# Tuning an antibody Fv against a DUF317 domain protein

The surface covered by this antibody combined acidic side chains, a hydrophobic patch on the target's strands, and both ends of the target chain. The target was a DUF317 domain-containing protein from Micromonosporaceae.

Target: MYDVIEFLIRTRGGHEWPAIHRGRMPHVLTPAGWDCVGVSGCGCDYRLRCGDTEVSFSGEPVGWEVSFEGPMPKDVATRLVIAVAAQIEQETNQSIEWIQIDS

Starting Fv: VH: EVQLVESGGGLVQPGGSLRLSCAASGFTYSNKAIHWVRQSPGKGLEWVARIVMEFGLARYADSVKGRFTISADTSKNTAYLQMNSLRAEDTAIYYCSRFGSTDIKAFAYWGQGTLVTVSS VL: DIQMTQSPILLSASVGDRVTITCRASQDIYDGLAWYQQRTNGSPRLLIYSASTLMSGVPSRFSGSRSGTDFTLTISSLQPEDIADYYCQQTGRKDRTFGAGTKVEIK

Here is the predicted structure of the unmutated complex.
């Protein structure tokens, strides 16, 4: 709540960015069954608002940088990342891993 | 003990390039980040960029995107800031810095700084 | 983007005075605020993190507090060695914005 929570989502086999077509990002990066809505006009590739927490997704060569800014607890943020990672795995047919960053 | 030592500062003309180094010691590799923070008389302290050393994951301030590239050589425990297309407003003391422990999410470790002067 | 409005820009006080420096965040950052001291020709030194937690080795005359988006650094009895610039920094958002700084001097 008082610190930014960050994660890296990447392919397990190559440690790379799992590419998602721009038009598919809202479907793949919005966790199904969560009370989250996509927001437009961000300086990232895709952004959600989940209650009072903003979740930003930025595609980098090494993976998706995922940042949580707001009051969402770490355990809830981790579950969101797990859900999105599973959706990325289904979309790309690649084995996907996630890592919490201590930045 | 954590130590950070910057080097590579100097005088350069507008449009020029310069590479800064941050040699780090005294910690085991993990998902820790090295940050660059600069200080100028006109703008005070300004965060510039960071790299999560283990993963090579970089983030940049808007003011330097497209001109600066941060990188790491984990075998030398060193981060680099490649500065291209330098402008007068990039004139500053450049510090490398790191957060403290997981509970200290603030810049607990600072190098001595290296001066970059961009002037015709 | 979070703006950090720090005041005053210049603070002149006598030894022994209680001095107060403030920062206001443009958005809620909860307790995500740090205070730094920088003496002439020195690097910044972290004094306080999480709005009110003193770093080890920082004299107890320094304290930090929060009221909503208003944050305060207090020096209960100003000492000559406290002549420095002081900066706040928000740590509640990823962009790590600094305040503009406060120069503290002895009059």
């Amino acid at each position: 709540m008082y610190d930014v929570i960050e994660f890296l989502i990447r392919t397990r086999g190559g440690h790379e960015w799992p590419a998602i077509h721009r038009g598919r990002m809202p479907h793949v990066l919005t966790p199904a069954g969560w009370d989250c809505v996509g927001v437009s006009g961000c300086g990232c590739d895709y952004r959600l608002r989940c209650g009072d927490t903003e979740v930003s997704f930025s595609g980098e060569p090494v993976g998706w940088e995922v940042s949580f800014e707001g009051p969402m607890p770490k355990d809830v943020a981790t579950r969101l990342v797990i859900a999105v990672a599973a959706q990325i795995e289904q979309e790309t047919n690649q084995s996907i891993e996630w890592i919490q960053i201590d930045s | 003990e954590v130590q950070l030592v910057e080097s590579g500062g100097g005088l350069v003309q507008p449009g020029g390039s310069l590479r800064l180094s941050c040699a780090a010691s005294g910690f085991t590799y993990s998902n820790k980040a090295i940050h660059w923070v600069r200080q100028s008389p006109g703008k005070g302290l300004e965060w510039v960029a960071r790299i999560v050393m283990e993963f090579g994951l970089a983030r940049y301030a808007d003011s330097v995107k497209g001109r600066f590239t941060i990188s790491a050589d984990t075998s030398k425990n060193t981060a680099y800031l490649q500065m291209n297309s330098l402008r007068a407003e990039d004139t500053a003391i450049y510090y490398c810095s790191r957060f403290g422990s997981t509970d200290i999410k603030a810049f607990a470790y600072w190098g001595q700084g290296t001066l970059v002067t961009v002037s015709s | 983007d979070i703006q950090m409005t720090q005041s005053p820009i210049l603070l002149s006080a006598s030894v022994g005075d209680r001095v107060t420096i403030t920062c206001r965040a443009s958005q809620d950052i909860y307790d995500g605020l740090a205070w730094y001291q920088q003496r002439t020709n020195g690097s910044p030194r972290l004094l306080i993190y999480s709005a009110s937690t003193l770093m080890s080795g920082v004299p107890s005359r320094f304290s930090g507090s929060r009221s909503g988006t208003d944050f305060t650094l207090t020096i209960s009895s100003l000492q000559p060695e406290d002549i420095a610039d002081y900066y706040c920094q928000q740590t509640g958002r990823k962009d790590r914005t600094f305040g503009a700084g406060t120069k503290v001097e002895i009059k």

All structures and outcomes here were computational predictions, untested by experiment. H: and L: mark the antibody's heavy and light chains, numbered sequentially along each chain, and unprefixed residues belong to the target. Each step was compared with the parent, meaning the best design up to that point.

## Step 1. H:A33G and H:I104G

H:Ala33 in CDR-H1 rested against Ser103, while H:Ile104 in CDR-H3 had no consistent target contact. According to the prediction, the double-glycine variant bound better, and it became the parent.

Both glycines only grazed the target, but H:Arg50 and H:Val52 now met Ser103, and H:Asn31 gained a backbone hydrogen bond with Asp102. H:Arg50 lost its Glu6 salt bridge. Removing bulk may have let the target's tail settle in, though neither change was tested alone.

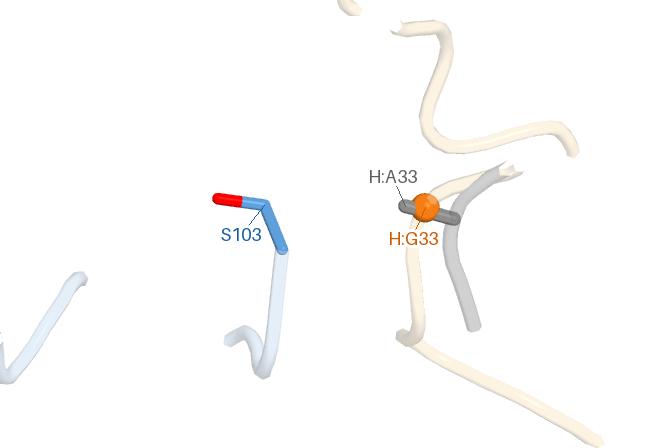
H:A33G beside Ser103, with the old side chain gray, the new one orange and target residues blue. Dashes in these pictures mark polar contacts in a single prediction; the text follows the consensus of the predictions, so the two can differ.

## Step 2. H:R59H and L:R96K

H:Arg59 in CDR-H2 formed salt bridges with Glu6 and Glu65, and L:Arg96 in CDR-L3 hydrogen-bonded to the Ser103 backbone. Set against the parent, the variant was predicted to be the inferior binder.

The histidine only brushed Glu65, and the lysine had no steady contact. New CDR-H1 contacts with the tail apparently could not replace the arginines' reach and hydrogen bonding.

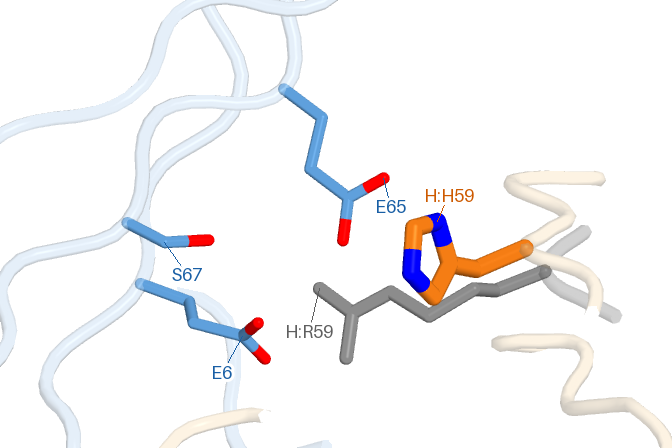
H:R59H with Glu6, Glu65 and Ser67.

## Step 3. H:N31M and H:G33R

In CDR-H1, H:Asn31 lay against Ile101 and hydrogen-bonded to the backbone of Gln100 and Asp102. H:Gly33 skimmed Asp102 and Ser103. Relative to the parent, the pair weakened the modelled association.

The arginine bonded to Glu6 and the Asp102 backbone, but the methionine made no lasting contact, and H:His35, H:Arg50 and H:Val52 lost contacts with Ser103. Crowding of the tail, loss of the asparagine, or both probably outweighed the new salt bridge.

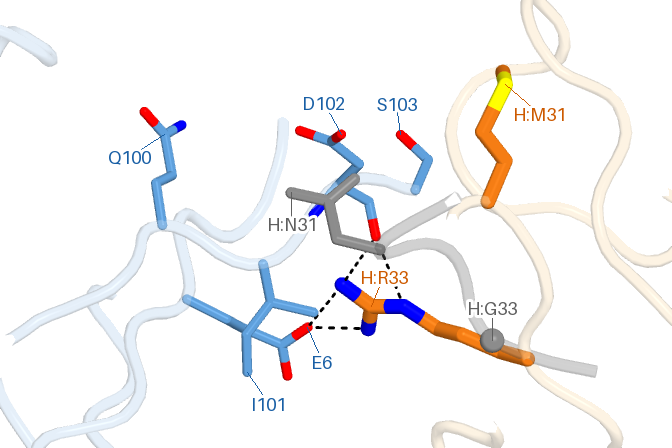
H:G33R and H:N31M with Glu6 and the stretch from Gln100 to Ser103.

## Step 4. L:G92N

L:Gly92 in CDR-L3 made only glancing contact with Val4. With asparagine there, binding was expected to be weaker.

The asparagine hydrogen-bonded to the Tyr2 backbone, and H:Arg50 regained Glu6, but L:Tyr30 left Gly70 and H:Val52 left Ser103. A side chain here may have nudged the surrounding interface out of place.

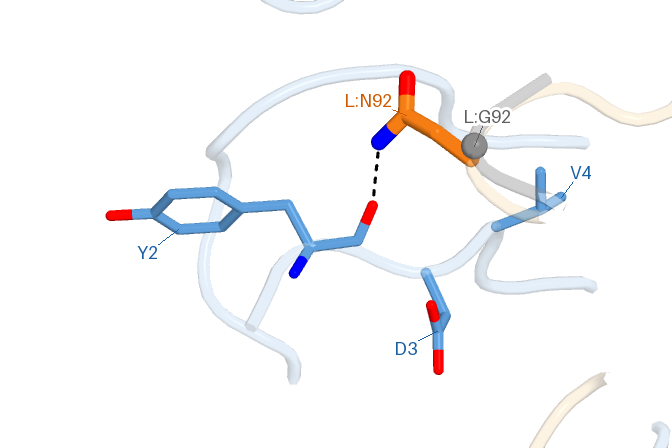
L:G92N with Tyr2, Asp3 and Val4.

## Step 5. H:S30E

H:Ser30 in CDR-H1 had no regular contact with the target. Predicted affinity with glutamate showed no real departure from the parent, which was retained.

The glutamate found no partner either, so its charge was presumably too far from the target's acids to matter.

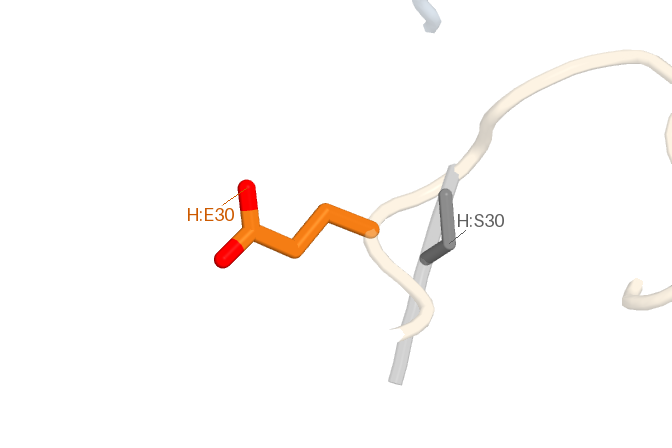
H:S30E, with no target residue close enough to draw.

## Step 6. L:Y30R and L:D31N

In CDR-L1, L:Tyr30 lay against Tyr2 and Gly70, and L:Asp31 grazed Met1. Carrying both changes, the antibody was impaired in predicted binding.

The arginine kept only Tyr2, the asparagine had no stable contact, and H:His35 lost its bond to Ser103. A flat ring may have spanned the space between Tyr2 and Gly70 better than a flexible charged chain.

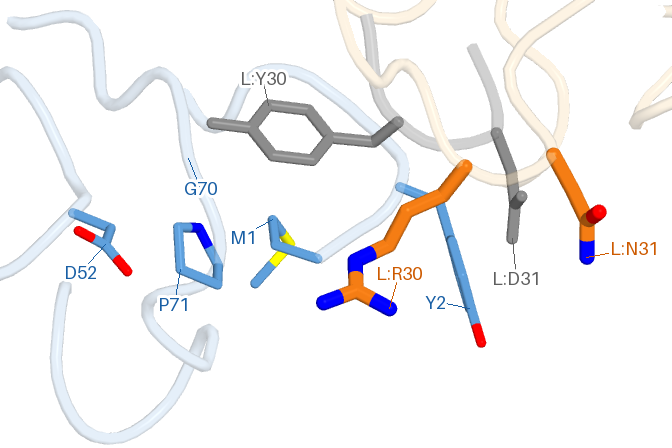
L:Y30R and L:D31N with Met1, Tyr2, Gly70 and Pro71.

## Step 7. H:L57V and L:D31F

H:Leu57 in CDR-H2 nestled among Leu8, Glu60, Val62 and Glu65, while L:Asp31 skimmed Met1. The prediction had this variant binding worse than the parent.

Valine retained Leu8 and Glu65 but lost Glu60 and Val62, and the phenylalanine found nothing to hold. Valine was probably too short to cover the patch, although the light-chain change could have contributed.

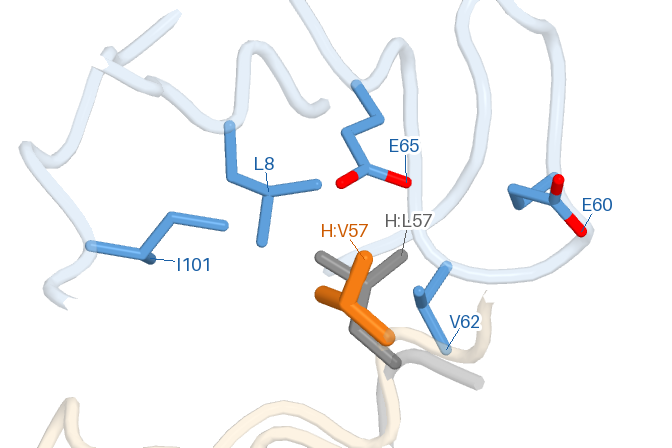
H:L57V with Leu8, Glu60, Val62 and Glu65.

## Step 8. H:L57N and L:R93K

H:Leu57 covered the patch around Leu8 and Val62, and L:Arg93 in CDR-L3 leaned on Glu69. Against the parent, the variant's computed binding was far inferior.

The lysine kept Glu69. The asparagine touched Leu8 and hydrogen-bonded to Glu65 but gave up Glu60 and Val62, while the H:His35 bond to Ser103 and the L:Tyr30 contact with Gly70 also went. A polar amide was likely a poor substitute for leucine's nonpolar surface.

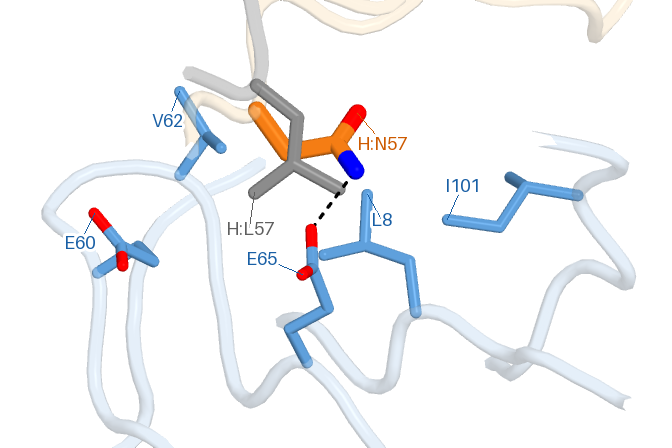
H:L57N with Leu8, Glu60, Val62 and Glu65.

## Step 9. H:F99Q and H:T102S

In CDR-H3, H:Phe99 sat against Ser103, and H:Thr102 had no persistent contact in this parent. The two changes strengthened the predicted association, and both were carried forward.

Glutamine kept Ser103 and added a hydrogen bond to Asp102, while the serine stayed clear of the target. H:Arg50 regained Glu6, and H:Val52 shifted from Ser103 to Ile101. An amide plausibly suited the polar tail better than a phenyl ring, but the serine's share was not separated out.

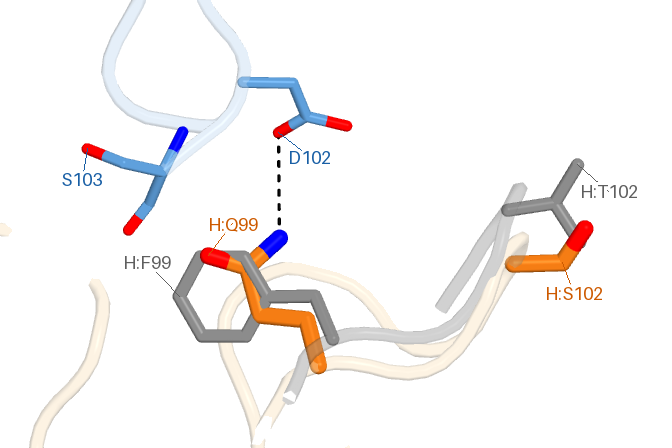
H:F99Q and H:T102S with Asp102 and Ser103.

## Step 10. H:G56D

H:Gly56 in CDR-H2 lightly brushed Val62. There was reason to expect neither stronger nor weaker binding with aspartate, so the parent stood.

The aspartate made the same marginal contact, suggesting a rim position with room to spare.

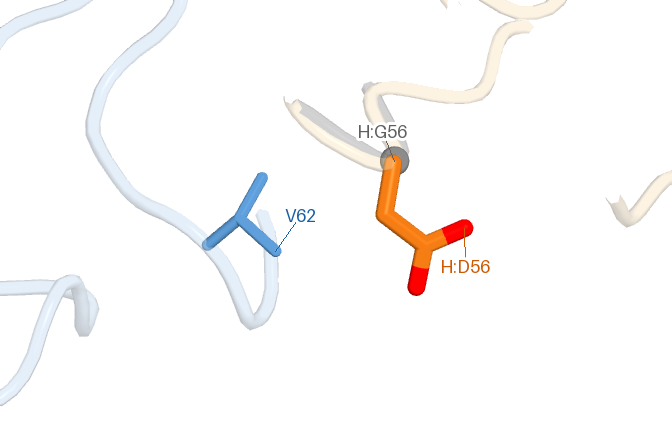
H:G56D beside Val62.

## Step 11. H:F55Y and L:Y30D

H:Phe55 in CDR-H2 pressed against Leu8, Arg10, Ile99 and Ile101, and L:Tyr30 spanned Tyr2 and Gly70. Predicted affinity declined from that of the parent.

The new tyrosine kept the phenylalanine's partners. The aspartate contacted Met1 and Tyr2 and hydrogen-bonded to their backbone, but it missed Gly70, and H:His35 lost Ser103. Losing the light-chain ring was a plausible cause, though a hydroxyl near the hydrophobic patch may also have cost something.

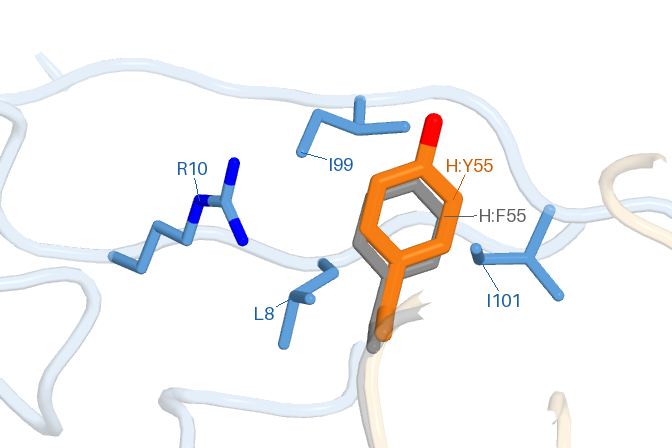
H:F55Y with Leu8, Arg10, Ile99 and Ile101.

## Step 12. H:L57I and L:Y30I

H:Leu57 touched Leu8, Glu60, Val62 and Glu65, while L:Tyr30 touched Tyr2 and Gly70. Carrying isoleucine at both positions, the antibody was severely impaired in modelled binding.

H:Ile57 lost Leu8 and Glu60, and L:Ile30 lost Gly70. Hydrophobicity alone was apparently not enough, since isoleucine branches closer to the backbone than leucine and lacks tyrosine's reach.

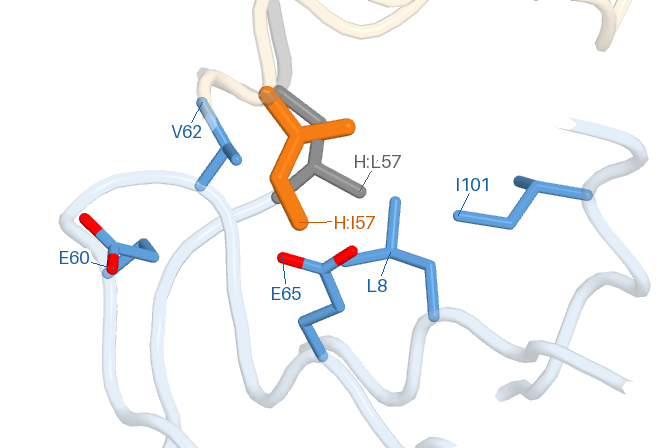
H:L57I with Leu8, Glu60, Val62 and Glu65.

## Step 13. H:R50H and H:K105Y

H:Arg50 in CDR-H2 paired with Glu6 and Glu65 and hydrogen-bonded to Ser103. H:Lys105 in CDR-H3 paired with Glu6 and Asp102 and bonded to the Val4 backbone. According to the prediction, the variant bound far worse.

No reliable bound structure emerged, so new contacts could not be read. Stripping both positive charges from the acidic center was the likely problem, with their separate contributions unknown.

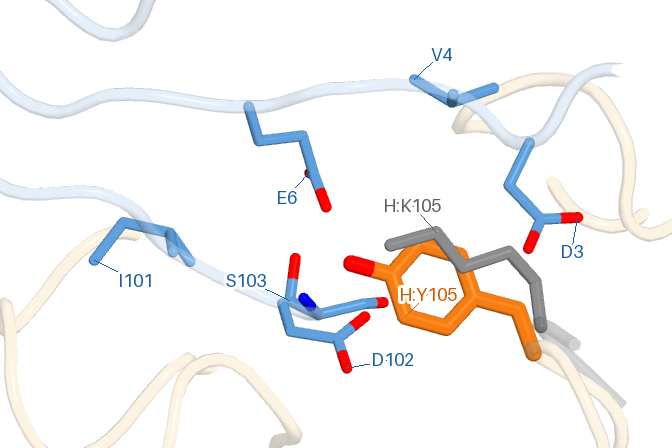
H:K105Y, overlaid on the parent's pose, with Asp3, Val4, Glu6 and Asp102.

## Step 14. H:K32Q and H:Q99E

H:Lys32 in CDR-H1 formed a salt bridge with Asp102, and H:Gln99 hydrogen-bonded to that residue and touched Ser103. Compared with the parent, predicted binding was greatly inferior.

Both new residues missed Asp102, reaching only Ser103, which H:His35 and H:Arg50 released. Removing a positive charge and adding a negative one probably repelled the acidic tail.

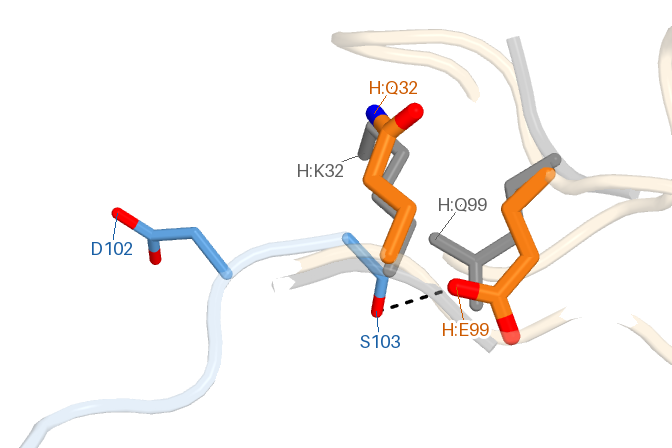
H:Q99E and H:K32Q with Asp102 and Ser103.

## Step 15. H:G33Y and H:R59H

H:Gly33 sat just beside Asp102 and Ser103, and H:Arg59 bridged to Glu6 and Glu65. Together the changes sharply weakened the computed association.

The tyrosine hydrogen-bonded to both glutamates and touched Ile101 and Asp102, while the histidine bonded to Glu65. Yet the salt bridges from position 59 were gone, and H:His35 and H:Arg50 lost Ser103. As in step 3, bulk at position 33 may have displaced the tail despite making contacts of its own.

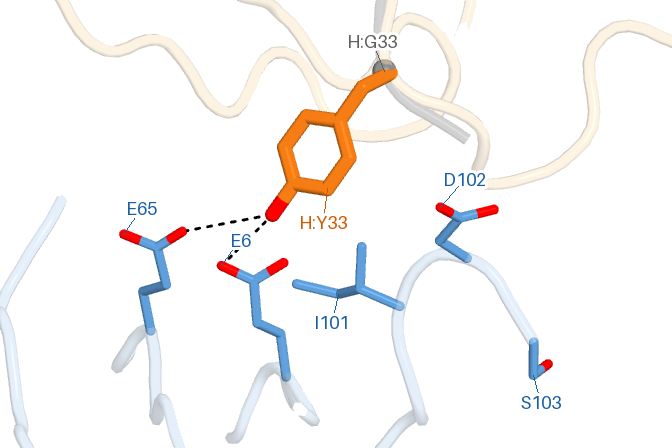
H:G33Y with Glu6, Glu65, Ile101, Asp102 and Ser103.

## Step 16. H:Q99T and L:R93N

H:Gln99 held Asp102 and Ser103, and L:Arg93 rested on Glu69. With these replacements, binding was expected to be much weaker.

The asparagine still met Glu69, but the threonine hardly reached the tail, and the H:His35 and H:Arg50 hydrogen bonds to Ser103 disappeared. Threonine was probably too short, and losing the positive charge near Glu69 may have added to the cost.

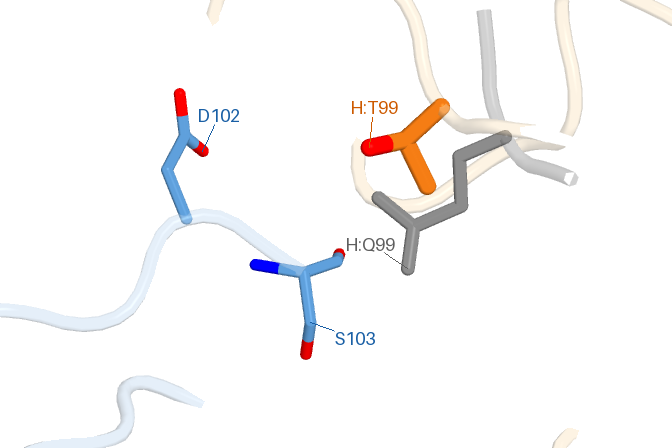
H:Q99T with Asp102 and Ser103.

## Step 17. H:D103T

H:Asp103 in CDR-H3 had no sustained target contact. Predicted affinity improved with threonine, and this variant became the parent.

The threonine had no steady contact either. However, H:Lys105 gained a salt bridge with Asp3 and contact with Ser103, and H:Gln99 drew against Asp102, while H:Arg50 lost Glu6 and L:Asp31 lost Met1. The benefit looked indirect, perhaps from less repulsion of the acidic surface or from freeing H:Lys105 to face the target.

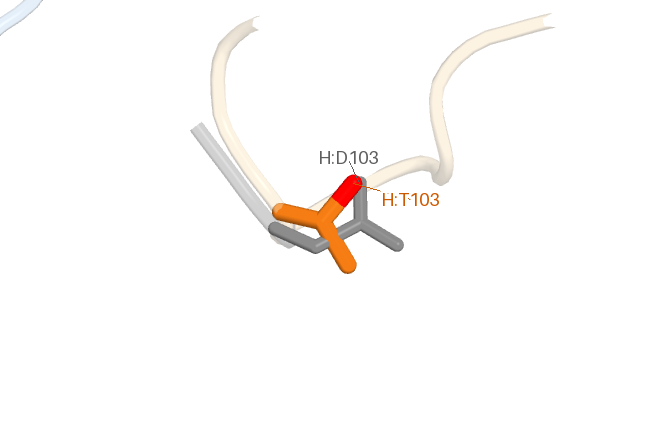
H:D103T, with no target residue near enough to show.

## Step 18. H:R59K and L:R93G

H:Arg59 now paired only with Glu65, and L:Arg93 lay against Glu69. Carrying both changes, the antibody was heavily impaired in predicted binding.

The lysine bridged to Glu6 and Glu65, while the glycine only skimmed Val4 and Glu69. H:Arg50 lost its Ser103 hydrogen bond, and H:Lys105 lost its Asp3 salt bridge and Val4 hydrogen bond. Preserving the charge at position 59 was not enough in this pair, possibly because the glycine removed support at Glu69 and loosened CDR-L3.

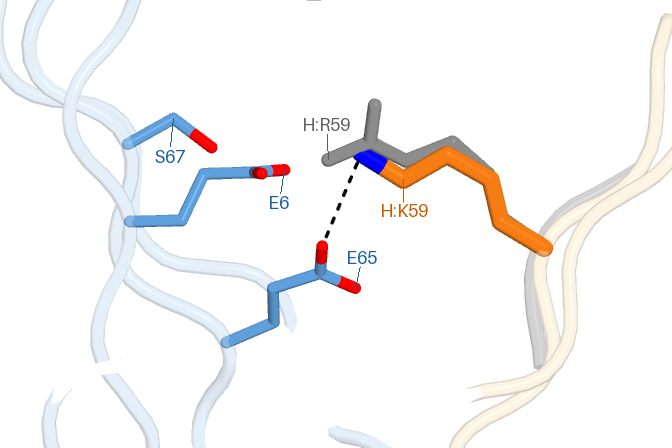
H:R59K with Glu6, Glu65 and Ser67.

## What this target wanted from a binder

The best design came from step 17 and carried H:A33G, H:F99Q, H:T102S, H:D103T and H:I104G, with the light chain unchanged. It was predicted to bind far better than the starting Fv, with a confidently modelled interface.

Final Fv: VH: EVQLVESGGGLVQPGGSLRLSCAASGFTYSNKGIHWVRQSPGKGLEWVARIVMEFGLARYADSVKGRFTISADTSKNTAYLQMNSLRAEDTAIYYCSRQGSSTGKAFAYWGQGTLVTVSS VL: DIQMTQSPILLSASVGDRVTITCRASQDIYDGLAWYQQRTNGSPRLLIYSASTLMSGVPSRFSGSRSGTDFTLTISSLQPEDIADYYCQQTGRKDRTFGAGTKVEIK

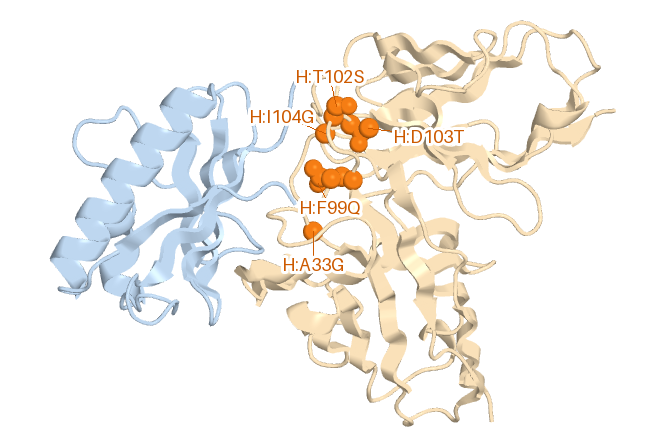
The final complex, with the target pale blue, the antibody pale orange and side chains that differ from the start as orange spheres.

The predictions favored an open, polar cradle for the target's tail. Glycine at H:33 left room, H:Asn31, H:Lys32 and H:Gln99 held Asp102, and H:His35, H:Arg50 and L:Arg96 hydrogen-bonded to Ser103. Position H:99 did best with a long, neutral amide.

They also favored long, positive side chains facing the acids: H:Arg50 and H:Arg59 at Glu65, H:Lys105 among Asp3, Glu6 and Asp102, and L:Arg93 beside L:Lys94 at Glu69. The nonpolar contacts called for particular shapes, with H:Phe55 and H:Leu57 over the Leu8 patch and L:Tyr30 between Tyr2 and Gly70. Most of these preferences came from paired changes, so individual contributions remained uncertain.

The predictions argued against bulk at H:33, asparagine at L:92, shorter or β-branched replacements for H:Leu57, and acids at H:99 or H:103, although acids were tolerated at the peripheral H:30 and H:56. Above all, they disfavored trading the hold on Ser103 for a new hydrogen bond or salt bridge elsewhere.